How does a small helical protein hold on to a surface that is part oily and part charged? The site here, on a LysR substrate-binding domain-containing protein from Burkholderiaceae, mixes aromatic and aliphatic side chains with acids, bases and exposed backbone. A binder must cover the nonpolar parts without stranding polar groups away from water.

The target sequence: MASCLGRLGEATTQMTGEAAARVIRINTSASFAHGWLVPRLAAFQARHADIDVQIVVSAEMSLDQIEESNDVIVRRYEPNLRRYGYVSRRLMANQAVAVCSPRLPDLDRLREPADLRNARLLHYTGIVEAWRFWFLNAGVPTGETLGGRYFEQFFLLVQAAVCGLGIGLAPRAMVAGDIEQERLVQLFPEVRLEGAPFHCLYRDAPNDRELTVFLDWLFESAA

The starting binder, a 64-residue minibinder: RDPEARIAAMAWNLLFNLGEMDDDDGSSDDDDDDSSDDSFFYELLKELARAFLRAFLEKQRKNN

Computed backbone of the complex, before any changes:
Amino acid sequence: MASCLGRLGEATTQMTGEAAARVIRINTSASFAHGWLVPRLAAFQARHADIDVQIVVSAEMSLDQIEESNDVIVRRYEPNLRRYGYVSRRLMANQAVAVCSPRLPDLDRLREPADLRNARLLHYTGIVEAWRFWFLNAGVPTGETLGGRYFEQFFLLVQAAVCGLGIGLAPRAMVAGDIEQERLVQLFPEVRLEGAPFHCLYRDAPNDRELTVFLDWLFESAA
Amino acid sequence: RDPEARIAAMAWNLLFNLGEMDDDDGSSDDDDDDSSDDSFFYELLKELARAFLRAFLEKQRKNN
Repeated sequence: MASCLGRLGEATTQMTGEAAARVIRINTSASFAHGWLVPRLAAFQARHADIDVQIVVSAEMSLDQIEESNDVIVRRYEPNLRRYGYVSRRLMANQAVAVCSPRLPDLDRLREPADLRNARLLHYTGIVEAWRFWFLNAGVPTGETLGGRYFEQFFLLVQAAVCGLGIGLAPRAMVAGDIEQERLVQLFPEVRLEGAPFHCLYRDAPNDRELTVFLDWLFESAA
Repeated sequence: RDPEARIAAMAWNLLFNLGEMDDDDGSSDDDDDDSSDDSFFYELLKELARAFLRAFLEKQRKNN
């Protein structure tokens, strides 16, 4: 049985003149796609040239995109899609991390979390309370206000951190590529500031070999 | 155990997730008022979460 299926696949490829790529559609947020998924896709597709990955970006709470023909859905909450044939599996932690350029002036003077109280902090206007919550989780008392600069978009805050304007507090998934490429370093990783974890929703289709290959890669890469 | 801390963590999770969604808002340029009702609802939720988190942080500061 397996031998026949393998030979049928080979014959189909030869008859078409070029490999018919299986398209895996993954629906996720822009920050997960930009910061984590896209930087890893080149390696995946180099090893699996017969699989094309299409990213469908949607707002985290949008249900309209969930009902399209998506093979994989990554969300930081777990929508109830079991009646549509999706299973859910926890993919990775979602945490806010303190990051800065490795070239930040006076970086060597930041030896403990309390040292950040008077540092150049980068604030996201969507969550102005984020740094105070970070300090609370660090056990560091603060005053009523913290100094620093404010940004209305997370990607601007991240770019400012990369450029050495200060210390940002950002989702790890959004900055994972920058950390890997040493454009950013994480400060004080012992300070835990967790959000809801990422969940991967996918169709329970064990006979879909390309989906299984993609899911195995995705979960191995998130480990 | 501490229900206020649990609610504060929930408020943080809401803000942290919704804040990232604001960055990826490539959604409709449509002026449809029905879709702006959903946007208003999420803005209201964010304001409630901020108010709770802010009050919780101030209470923790005064207790320390």

All structures and outcomes here are computed, so even a believable effect on binding is a prediction rather than a measurement. Mutations are always in the binder, and each trial is compared with the baseline, the best design so far.

## Trial 1: Shorter side chains and a tyrosine

What follows from Phe16 to Asp, Glu20 to Asp, Arg50 to Tyr and Arg61 to Asn? Phe16 nestles among the target's Asn94, Gln95, Ala96, Pro171 and Gly195. Glu20 pairs with target Arg76, Arg50 hydrogen-bonds to target Gly126's backbone, and Arg61 pairs with target Glu144.

The predicted loss is large, and the binder cannot be placed reliably. Burying a carboxylate in place of a ring is probably costly, though any of these mutations could contribute.

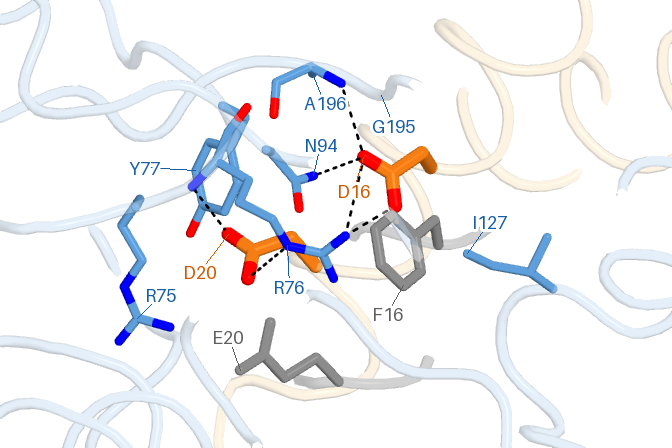
Phe16 to Asp and Glu20 to Asp near target Arg76, Asn94 and Gly195, with old side chains gray, new ones orange and target residues blue. In every panel, a dashed line is a polar contact in that particular model; the text goes by what most predictions agree on, which may be fewer bonds.

## Trial 2: Histidine and alanine

How about Phe16 to His, keeping a ring in that niche, with Arg54 to Ala? Arg54 forms a salt bridge with target Glu129.

This is a far poorer predicted binder, with no dependable placement. Histidine may be too small and polar for the niche, and alanine cannot form the bridge.

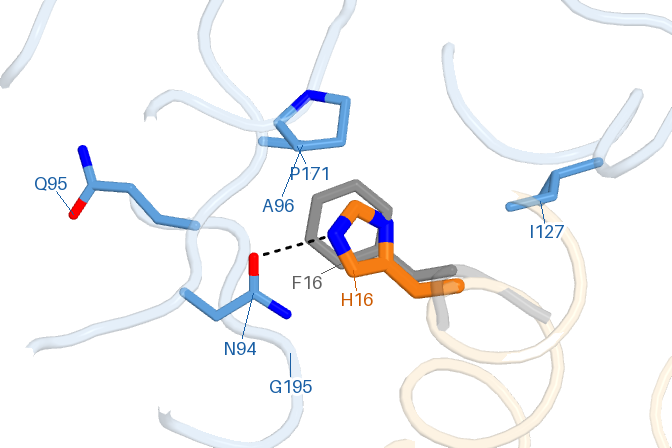
Phe16 to His among target Asn94, Ala96 and Pro171.

## Trial 3: Positions 12 and 17

What do Trp12 to Phe and Asn17 to Glu do? Trp12 lies against the target's Ala96, Ile127, Ala130, Phe133 and Leu193 and hydrogen-bonds to the Glu194 backbone. Asn17 touches target Arg76 and hydrogen-bonds to Asn94.

Predicted binding is essentially unchanged, so the baseline stays. The binder shifts: Phe12 keeps most of the nonpolar contacts, Glu17 hydrogen-bonds to target Tyr77, and Phe16 moves toward target Phe154 and Leu169. The new contacts may offset those surrendered.

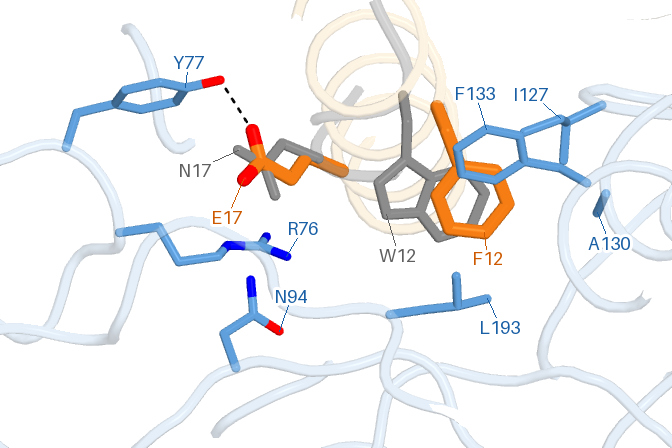
Trp12 to Phe and Asn17 to Glu with target Tyr77, Phe133 and Leu193.

## Trial 4: Aliphatic swaps and a charge reversal

Where do Phe16 to Leu, Gly19 to Gln, Glu20 to Arg and Leu57 to Val lead? Gly19 grazes target Tyr124, while Leu57 rests on target Glu129, Arg132, Phe133 and Leu136.

The set is computed to be very unfavorable, leaving the binder's position uncertain. Leucine and valine probably cover less surface, and Arg20 would face the like charge of target Arg76.

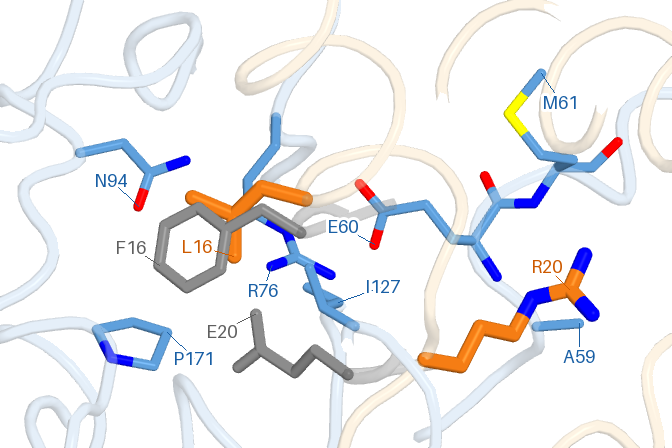
Phe16 to Leu and Glu20 to Arg near target Arg76, Asn94 and Pro171.

## Trial 5: Both helices

What if Phe16 to Ser and Glu20 to Gln accompany Arg54 to Pro and Leu57 to Ile? The first pair faces target Pro171 and Arg76, the second target Glu129.

A large predicted loss follows, without a trustworthy complex. Serine would leave the ring's niche mostly empty, and proline, lacking a backbone NH, may disrupt the second helix.

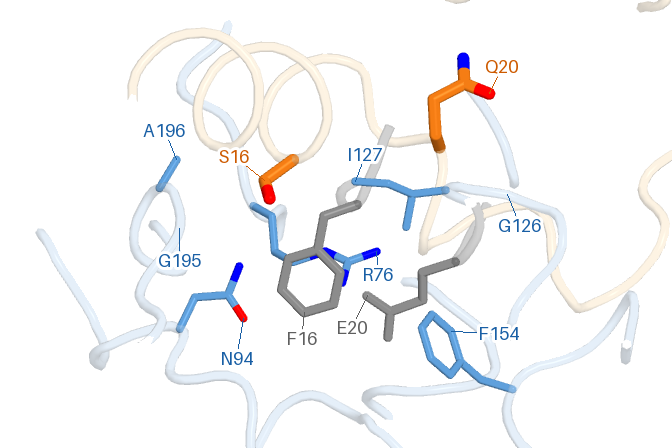
Phe16 to Ser and Glu20 to Gln near target Arg76, Asn94 and Phe154.

## Trial 6: Aromatics for amides

How do Asn13 to Trp, Asn17 to Tyr, Asp22 to Glu and Leu53 to Asn fare? Asn13 hydrogen-bonds to target Ala196's backbone, and Asn17 to target Asn94. Asp22 skims target Tyr124 and Gln153; Leu53 meets target Glu129 and Phe133.

The variant is a much poorer predicted binder and finds no convincing placement. The rings may crowd the target's loops, while Asn53 puts a polar group against an aromatic face.

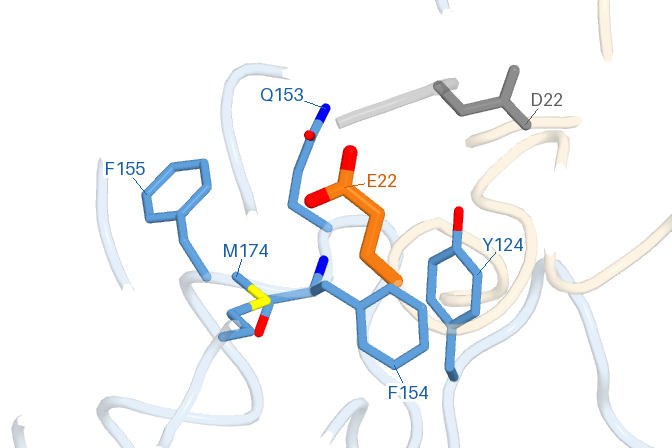
Asp22 to Glu, laid onto the earlier design's pose, near target Tyr124 and Gln153.

## Trial 7: Moving a charge

What happens when Asn17 to Glu and Glu20 to Gln trade an amide and an acid? Both old residues touch target Arg76, with Glu20 supplying the salt bridge.

This is a better predicted binder and becomes the baseline. Glu17 takes over the bridge, despite nearby target Glu60, and Gln20 lies against target Arg76, Phe154 and Pro171. The binder's Asp24 gains hydrogen bonds to target Ser29 and Ser31. A neutral amide plausibly suits those rings better, though neither mutation is tested alone.

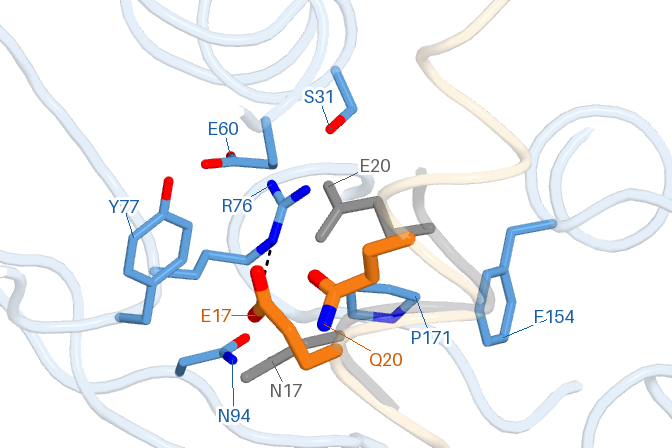
Asn17 to Glu and Glu20 to Gln around target Arg76, Phe154 and Pro171.

## Trial 8: Facing the arginines

What comes of Glu17 to Arg, Gln20 to Met, Leu57 to Val and Glu58 to Asn? Glu17 and Gln20 meet target Arg76, Leu57 spans the target helix bearing Phe133, and Glu58 pairs with target Arg132.

The predicted loss is large. Arg17 still touches Arg76 and Met20 keeps Phe154 and Pro171, but both salt bridges vanish, and Val57 reaches only Arg132. Lost charge pairing and thinner nonpolar cover probably add up.

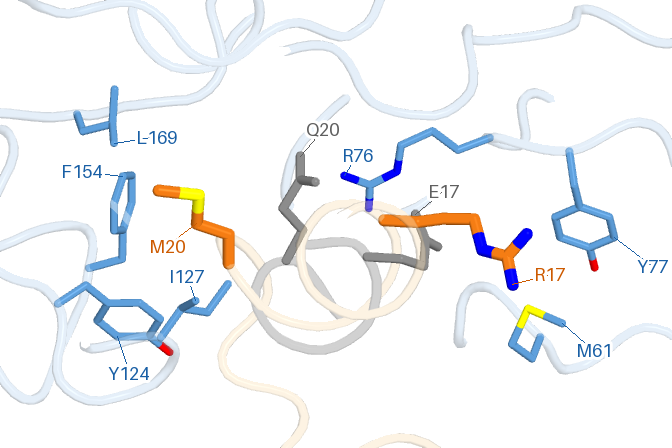
Gln20 to Met and Glu17 to Arg near target Arg76 and Phe154.

## Trial 9: Positions 22 and 50

Do Asp22 to Tyr and Arg50 to Leu matter? Asp22 only brushes target Tyr124, and Arg50 hydrogen-bonds to the backbone of target Gly126.

The prediction is about level, and the baseline stands. Tyr22 stays peripheral, while Leu50 leans on target Ile127, perhaps making up for the missing hydrogen bond.

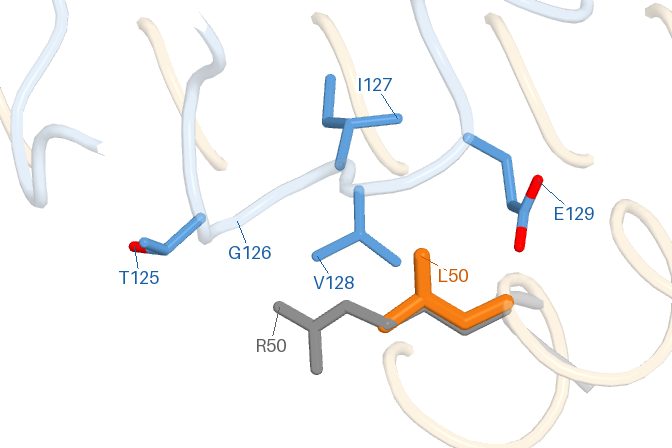
Arg50 to Leu beside target Gly126 and Ile127.

## Trial 10: Methionine and tyrosine

What is the effect of Phe16 to Met with Arg50 to Tyr? In this baseline, Phe16's neighbors also include target Ile127 and Phe154, and Arg50 reaches target Gly126.

The pair is computed to be strongly unfavorable, with no settled arrangement. A flexible chain may not substitute for a flat ring, although Tyr50 could share the blame.

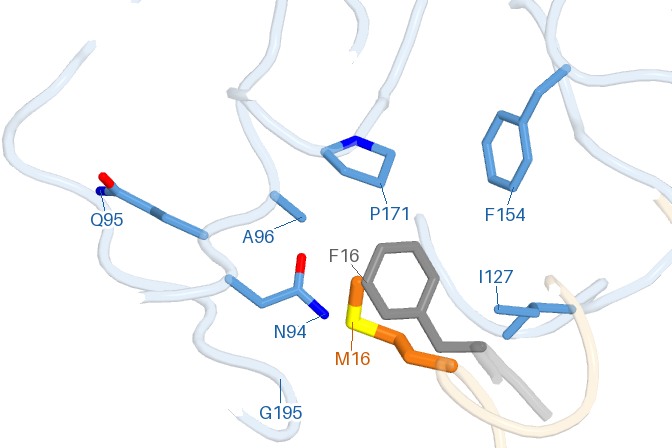
Phe16 to Met among target Ala96, Phe154 and Pro171.

## Trial 11: Four charged positions

What about Asp22 to Val, Asp24 to Gln, Arg50 to Leu and Arg54 to Lys? Asp24 hydrogen-bonds to target Ser29 and Ser31 and pairs with Arg76. The others meet target Tyr124, Gly126 and Glu129, respectively.

The result is a far poorer predicted binder, whose placement is unreliable. Trial 9 tolerates Leu50 and a change at 22, so suspicion falls mainly on losing Asp24's network or Arg54's guanidinium group.

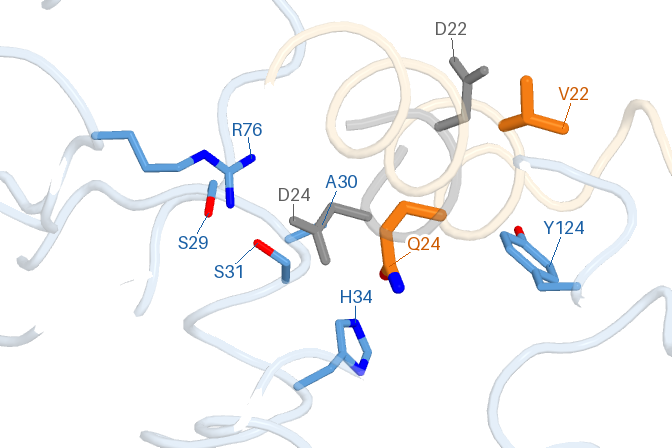
Asp24 to Gln and Asp22 to Val near target Ser29, Ser31 and Tyr124.

## Trial 12: Reshaping the contact face

How does the interface respond to Asn13 to Trp, Leu15 to Tyr, Glu17 to Leu and Phe56 to Met? In order, the old residues contact the target's Gly195, Ile127, Arg76 and Leu136.

There is a large predicted loss and no credible complex. Trp13 again accompanies a collapse, perhaps because it is too bulky beside the target's backbone, but the other mutations cloud that reading.

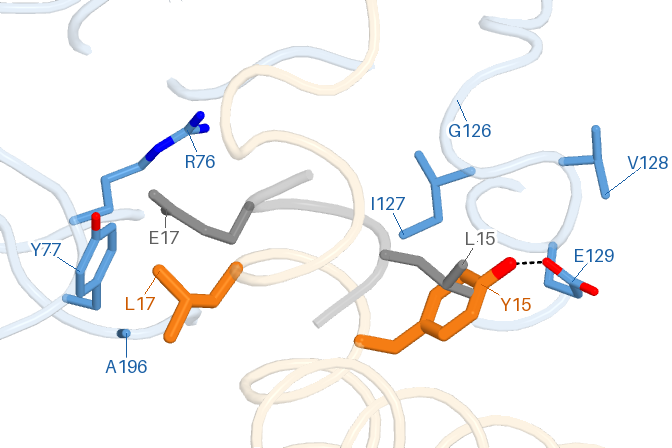
Leu15 to Tyr and Glu17 to Leu near target Ile127 and Arg76.

## Trial 13: Two amides

How much do Leu15 to Gln and Asp24 to Asn change? Leu15 covers target Ile127, and Asp24 links target Ser29, Ser31 and Arg76.

They are computed to be highly unfavorable, and the binder's location becomes doubtful. Asparagine keeps aspartate's shape but not its charge, which suggests the charge matters, though polar Gln15 against isoleucine could also explain the result.

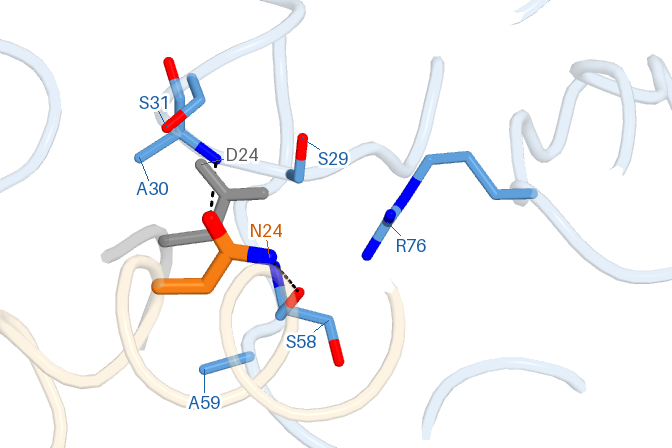
Asp24 to Asn beside target Ser29, Ser31 and Arg76.

## Trial 14: Two rings

What do Met21 to His and Leu53 to Phe bring? Met21 touches target Glu60, and Leu53 sits against target Glu129 and Phe133.

They bring a large predicted loss. Both rings keep the old partners, and His21 adds target Met61, yet the binder's Trp12 and Leu15 lose target Ile127. The added bulk may displace the first helix, but the contacts do not fully explain so large a drop.

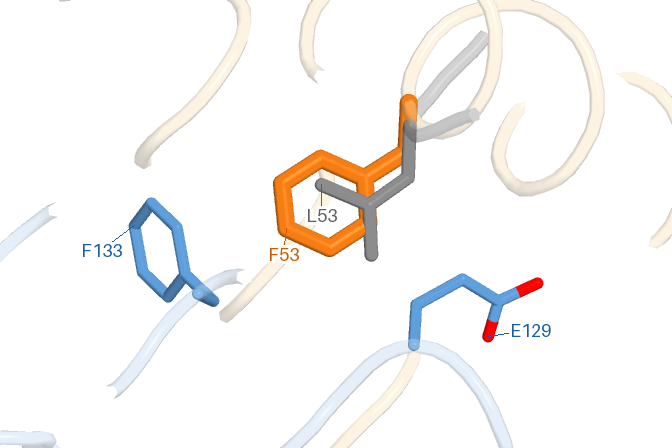
Leu53 to Phe against target Glu129 and Phe133.

## Trial 15: Rearranging charges

What results from Glu17 to Asp, Asp25 to Asn, Arg54 to Tyr and Glu58 to Lys? Glu17, Arg54 and Glu58 form salt bridges with target Arg76, Glu129 and Arg132, respectively; Asp25 grazes target Ala59.

Again we get a much poorer predicted binder. Asp17 keeps its bridge and Asn25 remains marginal, but Tyr54 and Lys58 make no lasting contact. The second helix's broken charge pairs are the likeliest cause.

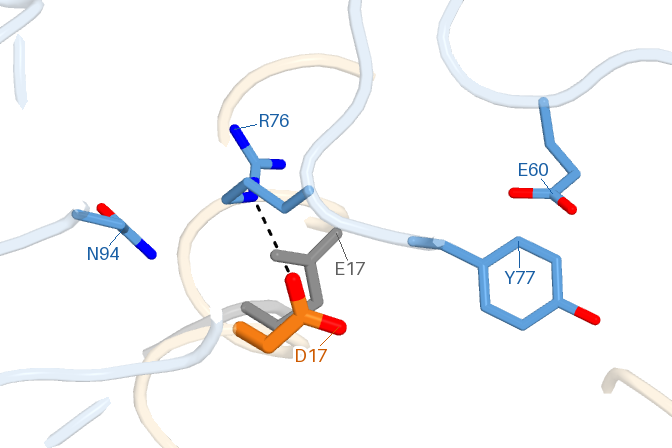
Glu17 to Asp near target Glu60 and Arg76.

## Trial 16: Adjacent positions

Suppose we combine Phe16 to Asn with Glu17 to Tyr: what then? Phe16 fills the niche by target Pro171, and Glu17 pairs with target Arg76.

The predicted loss is severe, with no reliable docking. Every replacement of Phe16 has fared this way, which points to a need for its ring, although each comes with other mutations.

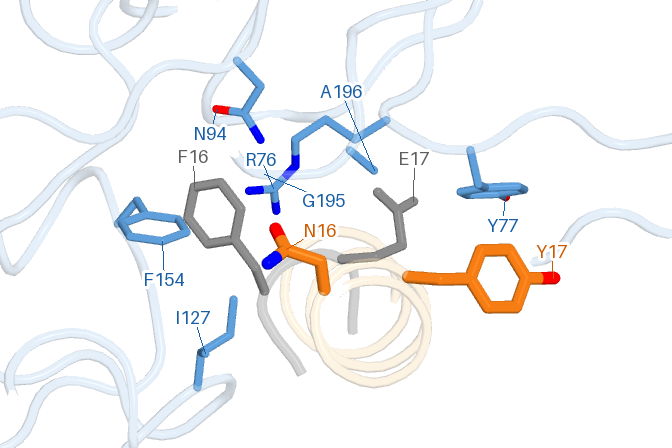
Phe16 to Asn and Glu17 to Tyr near target Arg76, Asn94 and Phe154.

## Trial 17: The first helix and a loop

What do Ala5 to Met, Ala9 to Leu, Glu17 to Thr and Ser35 to Asp do together? Ala5 and the loop residue Ser35 have no regular target partner, Ala9 brushes target Phe133, and Glu17 pairs with target Arg76.

The predicted gain is large, making this the new baseline. Met5 reaches target Phe133 and Leu136, and Leu9 and the unchanged Ala8 also meet Phe133. Thr17 trades the salt bridge for a hydrogen bond to target Ala196's backbone, while the binder's Asn13 gains bonds to the backbone of target Glu194 and Gly195. Asp35 stays clear of the target. Wider nonpolar cover and backbone bonding probably both help, but the credit cannot be divided.

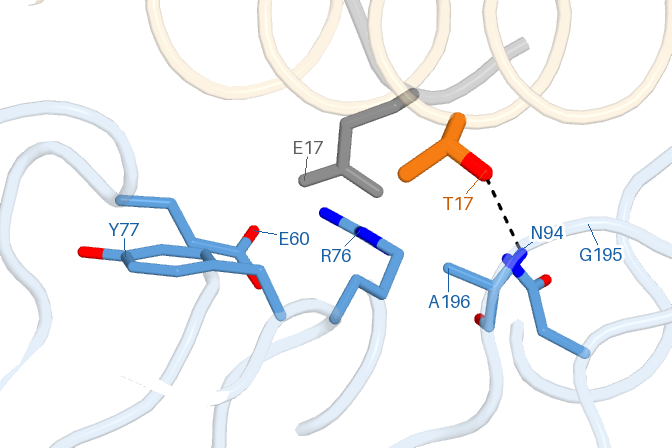
Glu17 to Thr near target Arg76, Gly195 and Ala196.

## Trial 18: Around position 23

How do Thr17 to Gln, Leu18 to Val, Asp23 to Trp and Asp34 to Gln compare? Thr17 and Asp23 hydrogen-bond to the backbone of target Ala196 and Phe154, respectively. Leu18 skims target Met61, and Asp34 has no steady partner.

The combination is computed to be very unfavorable. Trp23 finds target Ala30, Ser31, His34, Phe155 and Met174, but Gln17 makes only glancing contacts, and Val18 and Gln34 none that persist. The backbone bonds from 17 and 23 disappear, as do those from Asn13 to target Glu194 and Gly195. The new packing apparently cannot repay them.

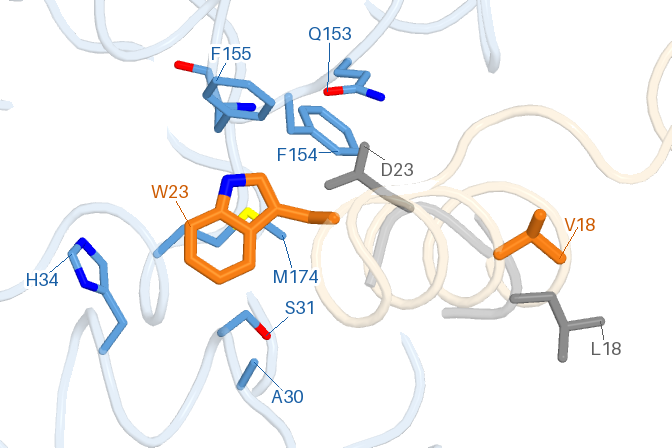
Asp23 to Trp and Leu18 to Val, with target Ala30, Phe155 and Met174.

## What this target wants

The best design comes from trial 17, a far better predicted binder than the start, with a confidently modelled interface. It carries Met5, Leu9, Thr17, Gln20 and Asp35.

Its sequence: RDPEMRIALMAWNLLFTLGQMDDDDGSSDDDDDDDSDDSFFYELLKELARAFLRAFLEKQRKNN

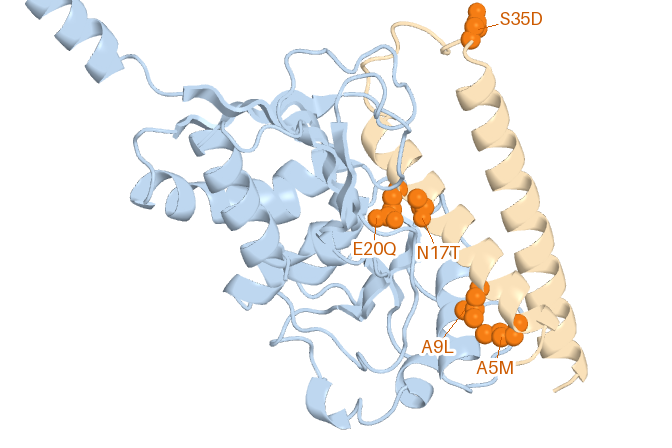
The final complex, with the target pale blue, the binder pale orange and side chains that differ from the start as orange spheres.

The predictions favor broad nonpolar cover of target Phe133 and Leu136, supplied by the binder's Met5, Leu9, Leu53, Phe56 and Leu57. They also favor a large aromatic at 12, leucine at 15 against target Ile127, and phenylalanine at 16 beside target Pro171.

Around this core, they favor compact polar groups: Asn13, Thr17 and Asp23 bonding to target backbone, neutral Gln20, and acidic Asp24 meeting target Ser31 and Arg76. On the second helix, Arg54 and Glu58 complement target Glu129 and Arg132. Positions 22 and 50 appear more forgiving.

With the caution that mutations always come in groups, the predictions argue against replacing Phe16, putting tryptophan at 13 or 23, neutralizing Asp24, shrinking Leu57 and breaking the second helix's salt bridges.